Engineer: The target is the HTH MerR-type domain of multidrug-efflux transporter 1 regulator from Bacillus subtilis, and the binder is an antibody Fv.

Target: YYSIGEVSKLANVSIKALRYYDKIDLFKPAYVDPDTSYRYYTDSQLIHLDLIKSLKYIGTPLEEMKKAQDL

Starting design: VH: EVQLVESGGGLVQPGGSLKLSCAASGFTFSNYIINWVRQAPGKGLEWVARILDKKQEYDTYYADSVKDRFTISRDDSKNTAYLQMNNLKTEDTAVYYCARVDPRTREGFDYWGQGTLVTVSS VL: QTVVTQEPSLTVSPGGTVTLTCGSSTGAVTTGNMPNWVQQKPGQAPRGLIGSTNKRFSGTPARFSGSLLGGKAALTLSGVQPEDEAEYYCLLGYGYTRVFGGGTKLTVL

Predicted structure:
């Protein structure tokens, strides 16, 4: 697992943005620690996050970005 | 000596507001998660809210029963957490406890305060 | 709504063994729910006993042990003492939220 801080550094995405993606169901952590509410992500999720960044950069609507992750 | 002391409880009418404080000492406050837990008279415990540590940018979470009415906050320079309670209802009548969680050990609520009573009644 | 269920009351003789259980309306309880156990004696603030399913906090007597049992969190008291008469709450995590059980009143007689 990668912490939200580690994902933020590796993917160059702010922690605030990652929280927002979770809130709107665009990019959810693989695990949330119930005692701390800390977010953790898998290696495969970093690949999905790169896709989200690319789709967002070209102006892809939110619903199309969610559809692309389901595949 | 680790210590948590709640204050700010009292009697308030329905629809009113109160702000609770949780004053901490004996530990590095900015490293800890703070929770509010309440207990209605003669009833069980109910988790209310939490605010994360400084490294997590003080993110906040709430029980559904208090969402949009209660706001948890903290001031690490004063070693104090707060619970702002708005639009109070009679079912909010309870003793309010604060408790800490060490995010490094992830073992749960190790230290609790003694509580402060909030009474919501006409 | 997520409900966490405990036995309302249990009775045990001094020196006996008793197991309190904590079930979830969402399914089997796992270590992922990070079960906590909290003791509260009459007129007192709650006291943490066990976190992370089975980890005793400092000052928790060795007669208290935590486990997972039959899809529930469990608190086992072995060699029960009269001072163990109290209410015991379990706390389960669900993502970003926490839910307490209704509490078990343990009577020692």
């Amino acid at each position: 697992y990668y912490s939200i801080g580690e994902v933020s550094k590796l993917a160059n995405v702010s922690i605030k943005a990652l929280r927002y993606y979770d809130k709107i169901d665009l990019f959810k952590p693989a695990y949330v620690d119930p005692d701390t509410s800390y977010r953790y992500y898998t290696d495969s999720q970093l690949i999905h996050l790169d896709l989200i960044k690319s789709l967002k950069y070209i102006g892809t609507p939110l619903e199309e970005m969610k559809k692309a992750q389901d595949l | 000596e680790v210590q948590l002391v709640e204050s700010g409880g009292g009697l308030v009418q329905p629809g009113g507001s109160l702000k609770l404080s949780c004053a901490a000492s004996g530990f590095t406050f900015s490293n800890y998660i703070i929770n509010w837990v309440r207990q209605a008279p003669g009833k069980g415990l109910e988790w209310v809210a939490r605010i994360l540590d400084k490294k997590q940018e003080y993110d906040t979470y709430y029980a559904d029963s208090v969402k949009d009415r209660f706001t948890i906050s903290r001031d690490d320079s004063k070693n104090t957490a707060y619970l702002q309670m708005n639009n109070l209802k009679t079912e909010d009548t309870a003793v309010y406890y604060c408790a800490r969680v060490d995010p490094r050990t992830r073992e749960g609520f190790d230290y609790w305060g003694q509580g402060t009573l909030v009474t919501v009644s006409s | 709504q997520t409900v966490v269920t405990q036995e309302p009351s249990l009775t045990v003789s001094p020196g006996g063994t008793v197991t309190l259980t904590c079930g979830s309306s969402t399914g089997a309880v796992t270590t992922g729910n990070m079960p906590n156990w909290v003791q509260q004696k009459p007129g007192q603030a709650p006291r943490g006993l066990i976190g992370s399913t089975n980890k005793r906090f400092s000052g928790t007597p060795a007669r208290f042990s935590g486990s997972l049992l039959g899809g529930k969190a469990a608190l086992t008291l072995s060699g029960v003492q009269p001072e163990d008469e109290a209410e015991y709450y379990c706390l389960l995590g669900y993502g970003y939220t926490r839910v307490f059980g209704g509490g078990t009143k343990l009577t020692v007689l």

How does it sit, numbering each chain sequentially?

Analyst: Every structure and binding effect here is computed rather than measured. The antibody gathers around the target's P34-D35-T36 loop and its flanking strands. Heavy R50 and light R98 hydrogen-bond to the loop's backbone, light M34 rests against it, and heavy R106 forms a salt bridge with target D33. Heavy L52, D53, Q56 and P103 meet target Y38, while heavy Y61 and light Y96 hydrogen-bond to target R39. Heavy E57 and D59 pair with R19 on a target helix.

Engineer: The first round swaps light R98->S, in CDR-L3. What happens?

Analyst: Predicted affinity probably falls. The arginine hydrogen-bonds to the backbone of target P34 and lies against P34 and D35. Serine may be too short to do that, though the variant has no reliable pose to confirm it.

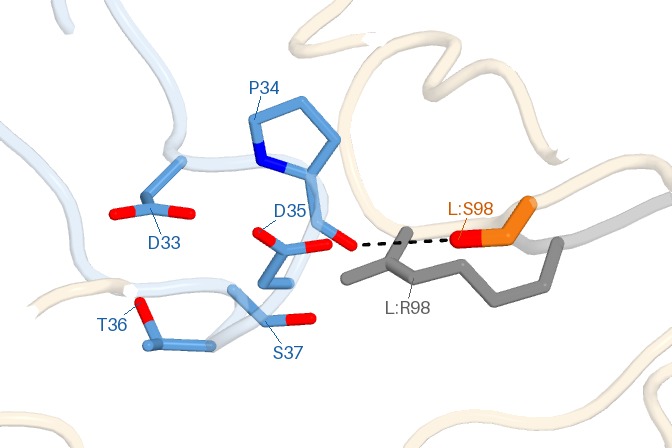
Light R98->S beside target D33 through S37, with the old side chain gray, the new one orange and target residues blue. Here and below, any dashes link polar atoms that lie close in one sampled model; the text counts only contacts that most of the models share.

Engineer: What about heavy R50->W + light R98->W?

Analyst: The pair is predicted to be deleterious. Both arginines bond to the target loop's backbone, and heavy R50, in CDR-H2, also bonds to target S37. Rigid indoles may fit these polar sites poorly, but their placement is uncertain and neither can be blamed alone.

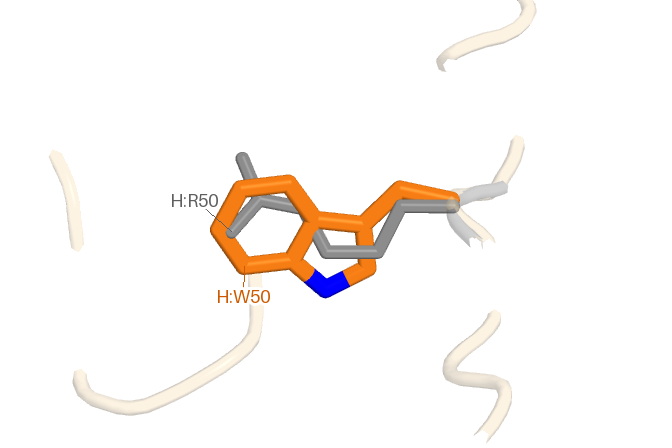
Heavy R50->W, with the old binder laid onto the new pose and no target residue near enough to draw.

Engineer: And light G93->M, in CDR-L3?

Analyst: By the model, it is less likely to bind. The glycine only grazes target P34. The new geometry is unclear, but there may be no room for a long side chain.

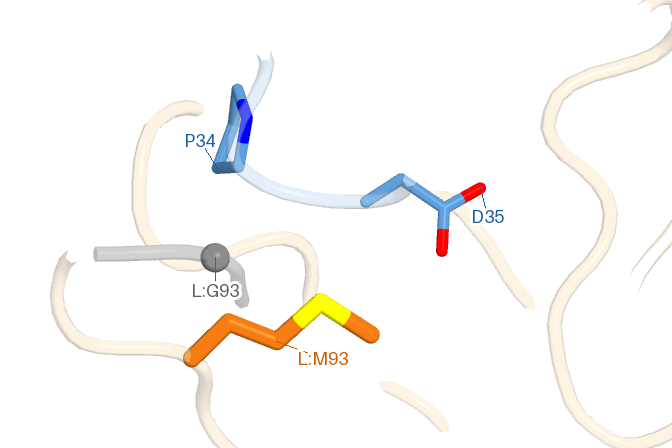
Light G93->M with target P34 and D35.

Engineer: How does light R98->N fare?

Analyst: It is predicted to be neutral. Its contacts are uncertain, but an amide might replace the arginine's hydrogen bond to target P34 better than serine can. Positive charge appears dispensable here.

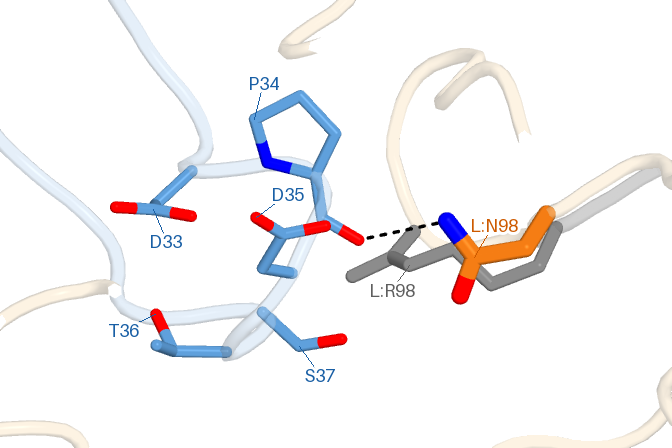
Light R98->N with target D33 through S37.

Engineer: What does heavy E107->H do in CDR-H3?

Analyst: Predicted affinity holds about level. The glutamate merely brushes target D35, so there may be little to lose. The histidine cannot be placed reliably.

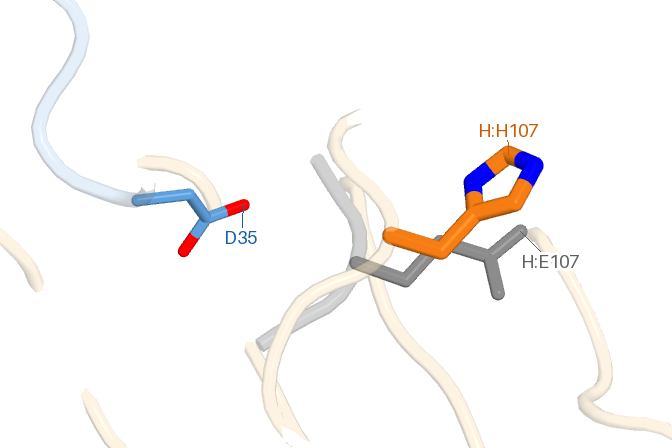
Heavy E107->H with target D35.

Engineer: And heavy E107->N?

Analyst: This too is predicted to be neutral. The pose is uncertain, but removing a negative charge near target D35 apparently gains nothing.

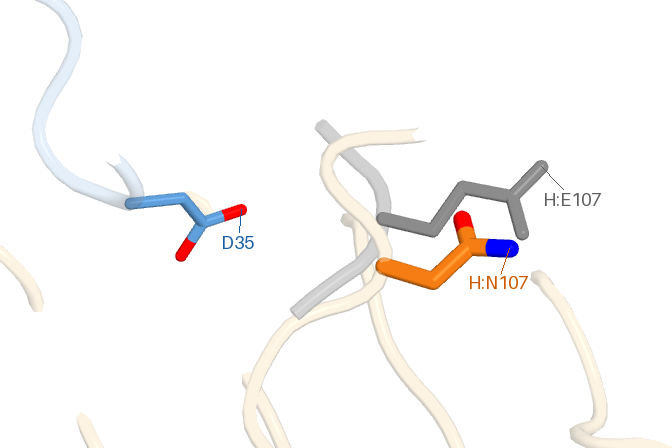
Heavy E107->N beside target D35.

Engineer: Next is heavy L52->W + light G95->V.

Analyst: Predicted affinity falls. The CDR-H2 leucine rests on target S37 and Y38, while the CDR-L3 glycine skims target V32 through P34. Added bulk could crowd either site, though no dependable structure shows which.

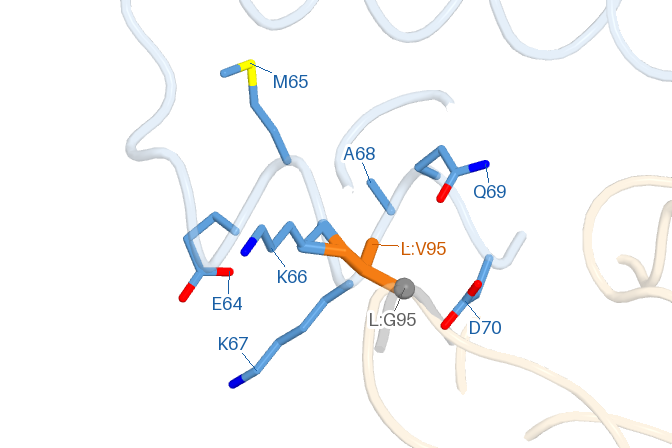
Light G95->V, with the old binder laid onto the new pose and target E64 through D70 drawn.

Engineer: What comes of heavy I33->S + light S52->R?

Analyst: By the model, this variant is less likely to bind. The CDR-H1 isoleucine packs against target T36, and the CDR-L2 serine hardly reaches target D35. Lost packing or an ill-fitting arginine could be responsible, but the pose is unresolved.

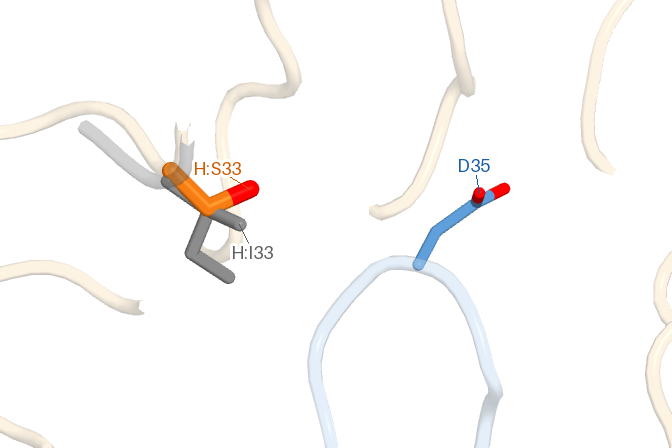
Heavy I33->S, with the old binder laid onto the new pose and target D35 drawn.

Engineer: And light G95->V by itself?

Analyst: Predicted affinity probably falls. Branched valine may crowd the approach to target V32 or strain a turn that glycine allows, though its position is uncertain. It may therefore have contributed to the earlier paired loss.

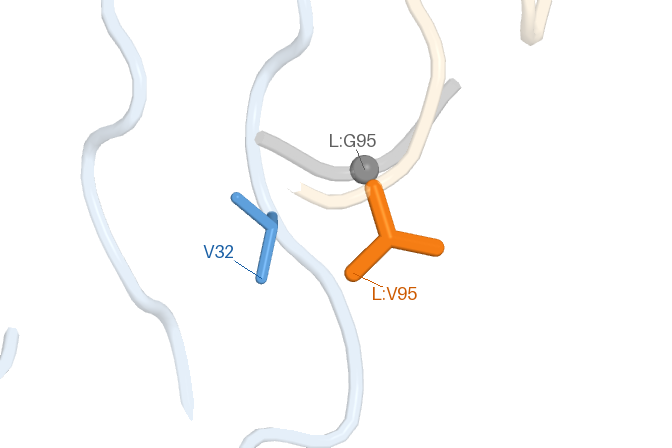
Light G95->V with target V32.

Engineer: How about light G32->I + light Y96->S?

Analyst: Together they are predicted to be deleterious. The CDR-L3 tyrosine hydrogen-bonds to target D22 and R39 and lies against V32, S37 and R39, a span serine is unlikely to cover. The CDR-L1 glycine lightly touches target Y31 and P34, so bulk there could also cost. No trustworthy pose separates these explanations.

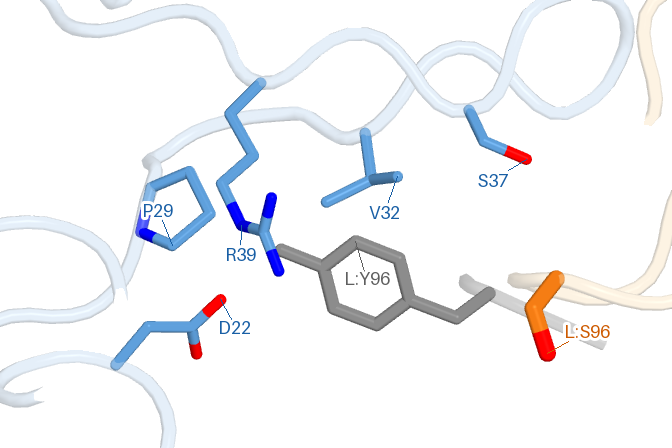
Light Y96->S with target D22, P29, V32, S37 and R39.

Engineer: What about heavy R106->Y + light G93->E?

Analyst: Binding becomes less likely, by the model. Tyrosine cannot keep the CDR-H3 arginine's salt bridge to target D33, and glutamate adds bulk and negative charge near an acidic stretch. Either could hurt, but the new contacts are unknown.

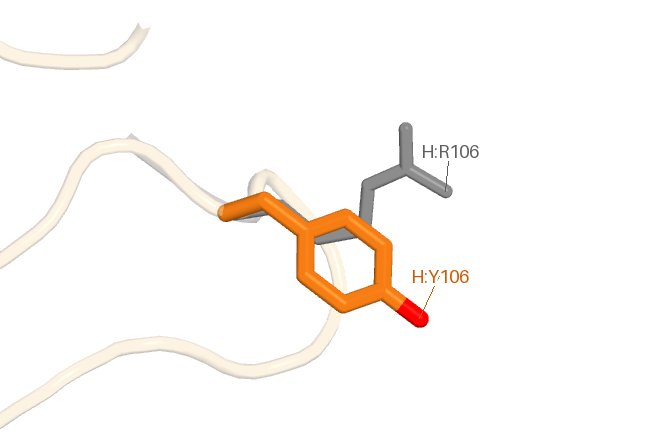
Heavy R106->Y, with the old binder laid onto the new pose and no target residue within drawing range.

Engineer: How does heavy R50->S + heavy Q56->F fare?

Analyst: Predicted affinity falls, so the starting sequence remains the working design. Serine probably cannot reach the arginine's partners, target P34, D35 and S37. Phenylalanine might disturb the CDR-H2 glutamine's backbone bond to target R19 or its packing on target Y38. The pose is too uncertain to say.

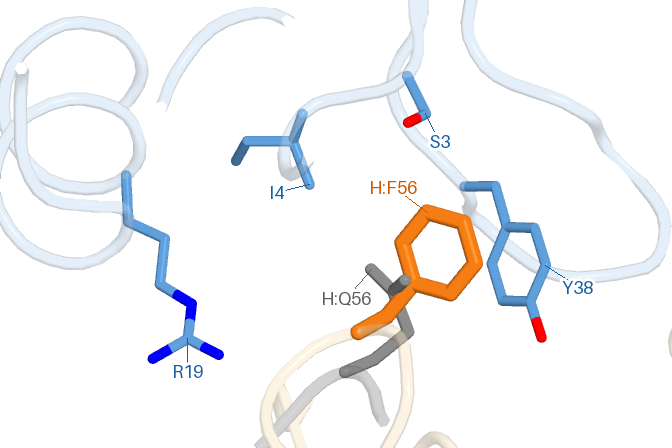
Heavy Q56->F with target S3, I4, R19 and Y38.

Engineer: Next comes heavy D53->E + light R98->Q.

Analyst: Predicted affinity rises, and both swaps enter the working design. In CDR-H2, the longer glutamate keeps the hydrogen bond to target Y38 and now packs against it too. The glutamine preserves the backbone bond and packing at target P34, and hydrogen-bonds to target D35 where arginine only leans on it. Elsewhere, the backbone of light G32 gains a hydrogen bond to target Y31, while light M34 loses touch with target D35. Better-matched reach may explain the gain, but neither swap is tested alone.

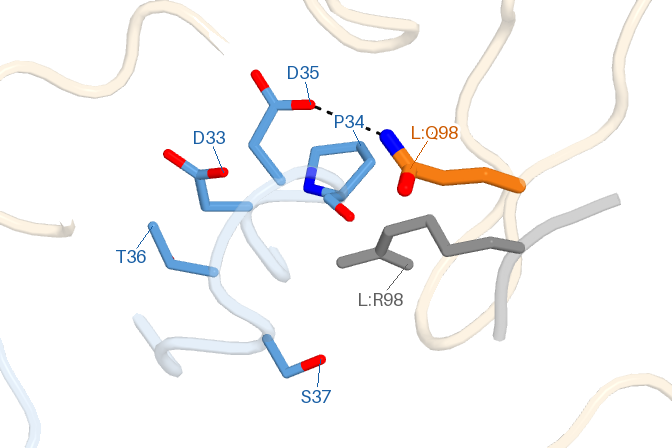
Light R98->Q with target D33 through S37.

Engineer: What does heavy N31->D + light M34->K do?

Analyst: The pair is predicted to be beneficial and is carried forward. In CDR-L1, methionine only packs against target D33 and P34. Lysine keeps that packing, extends it to target D35 and forms salt bridges with both aspartates. Heavy position 31, in CDR-H1, has no lasting target contact before or after. Charge pairing is a plausible explanation, although the swaps are not separated.

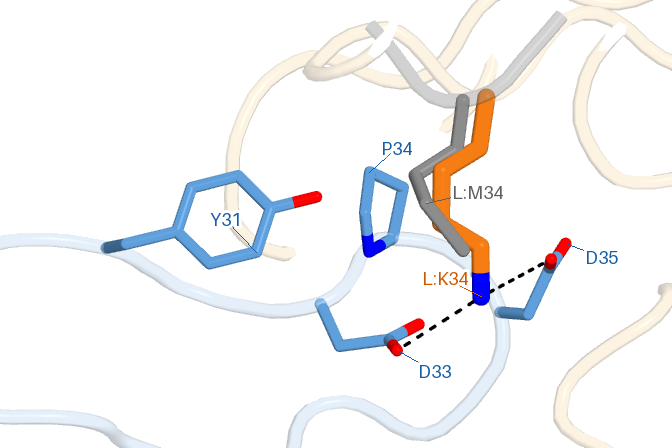
Light M34->K with target Y31, D33, P34 and D35.

Engineer: How about light G32->E + light G93->M?

Analyst: Predicted affinity falls sharply. Light G32 bonds through its backbone to target Y31, which a side chain could disturb, and the methionine is already predicted to be deleterious alone. Crowding around target P34 is possible, but no reliable pose shows it.

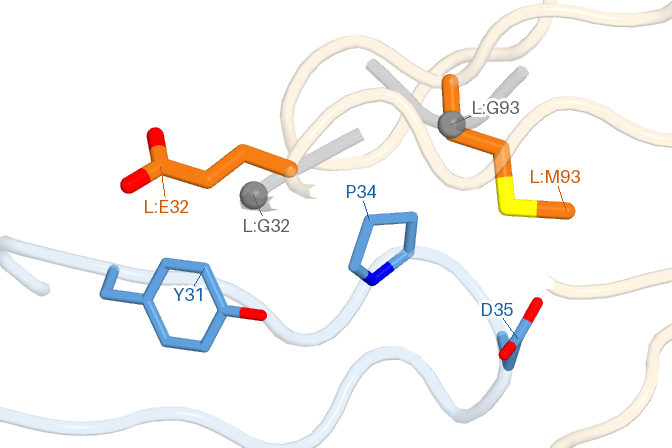
Light G32->E + light G93->M with target Y31, P34 and D35.

Engineer: And light N33->F, in CDR-L1?

Analyst: It is predicted to be neutral and is not kept. Either side chain just grazes target P34. Heavy E53's packing on target Y38 and heavy D59's salt bridge to target R39 drop out without evident cost.

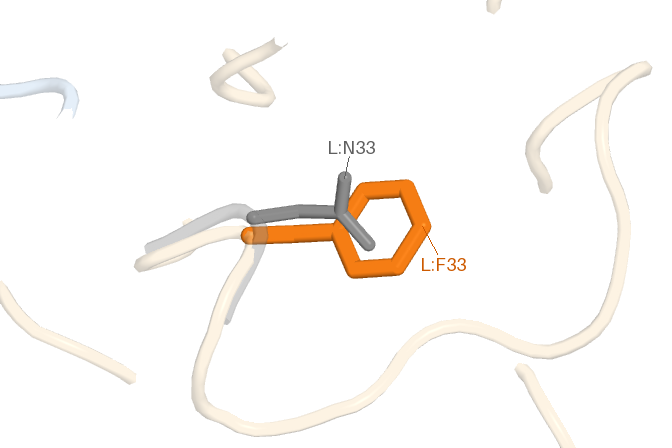
Light N33->F, with no target residue close enough to draw.

Engineer: What happens with light K34->M + light Q98->R?

Analyst: By the model, it is far less likely to bind. Methionine loses the salt bridges to target D33 and D35, keeping only the packing on P34. Arginine gains a salt bridge to target D35 but gives up the backbone bond to P34. Heavy E53 and P103 also stop packing on target Y38, and heavy R106 loses a hydrogen bond to target Y40. The lysine and glutamine seem valuable together, though their shares are unknown.

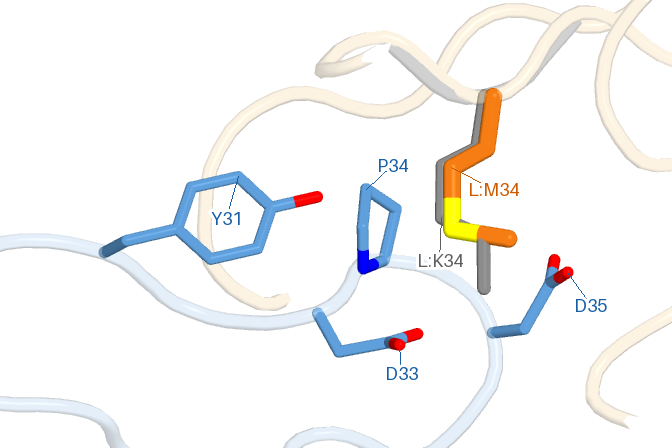
Light K34->M with target Y31, D33, P34 and D35.

Engineer: And heavy E107->R?

Analyst: Predicted affinity is about unchanged, so the working design stands. Despite its opposite charge, arginine also scarcely reaches target D35. A hydrogen bond from heavy Q56 to target R19 disappears, as do the bonds of heavy D59 and Y61 to target R39, with no clear effect.

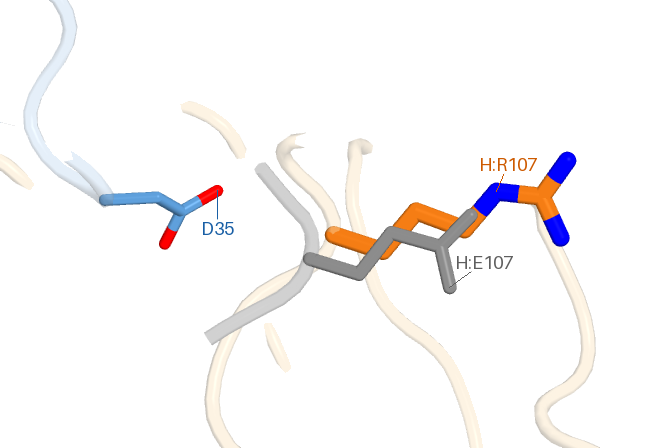
Heavy E107->R with target D35.

Engineer: What about heavy D59->Q, in CDR-H2?

Analyst: Predicted affinity rises slightly, and the swap is kept. Aspartate forms salt bridges with target R19, K23 and R39, whereas glutamine simply rests on R19. Heavy Q56 also loses a hydrogen bond to target R19. These contacts do not explain the gain.

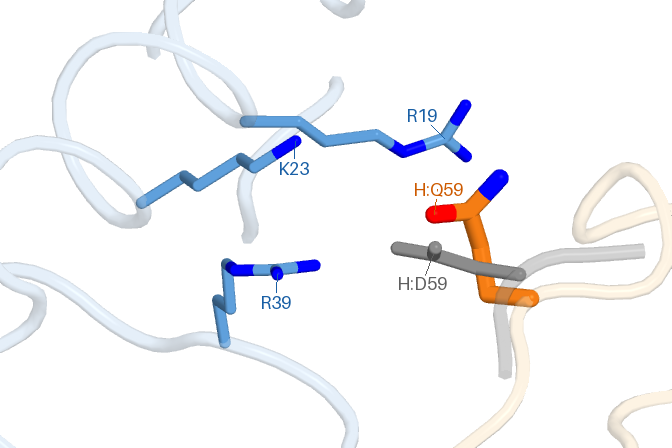
Heavy D59->Q with target R19, K23 and R39.

Engineer: Which design is best overall?

Analyst: The one carrying heavy N31->D + heavy D53->E + heavy D59->Q + light M34->K + light R98->Q. Its predicted affinity is far above the start's, with moderate confidence in the modelled interface.

Final design: VH: EVQLVESGGGLVQPGGSLKLSCAASGFTFSDYIINWVRQAPGKGLEWVARILEKKQEYQTYYADSVKDRFTISRDDSKNTAYLQMNNLKTEDTAVYYCARVDPRTREGFDYWGQGTLVTVSS VL: QTVVTQEPSLTVSPGGTVTLTCGSSTGAVTTGNKPNWVQQKPGQAPRGLIGSTNKRFSGTPARFSGSLLGGKAALTLSGVQPEDEAEYYCLLGYGYTQVFGGGTKLTVL

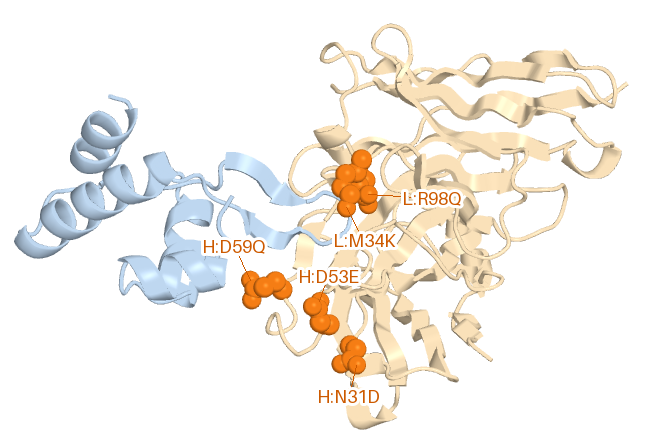
The whole final complex, with the target pale blue, the binder pale orange and side chains that differ from the start as orange spheres.

Engineer: What does this target want from a binder?

Analyst: The predictions favor lysine at light 34 against target D33 and D35, glutamine at light 98 bonding to target P34 and D35, and glutamate at heavy 53 against target Y38, though each arrives in a pair. They also favor keeping heavy R50 and R106 for polar bonds, heavy I33 and L52 for packing, and light Y96 for its reach to target D22 and R39, again on paired evidence. Heavy 59 slightly prefers a neutral amide, while heavy 107 and light 33 are indifferent to the swaps tried. The predictions argue against large aromatics in place of the anchoring arginines, and against bulk at light G93, probably G95 and possibly G32.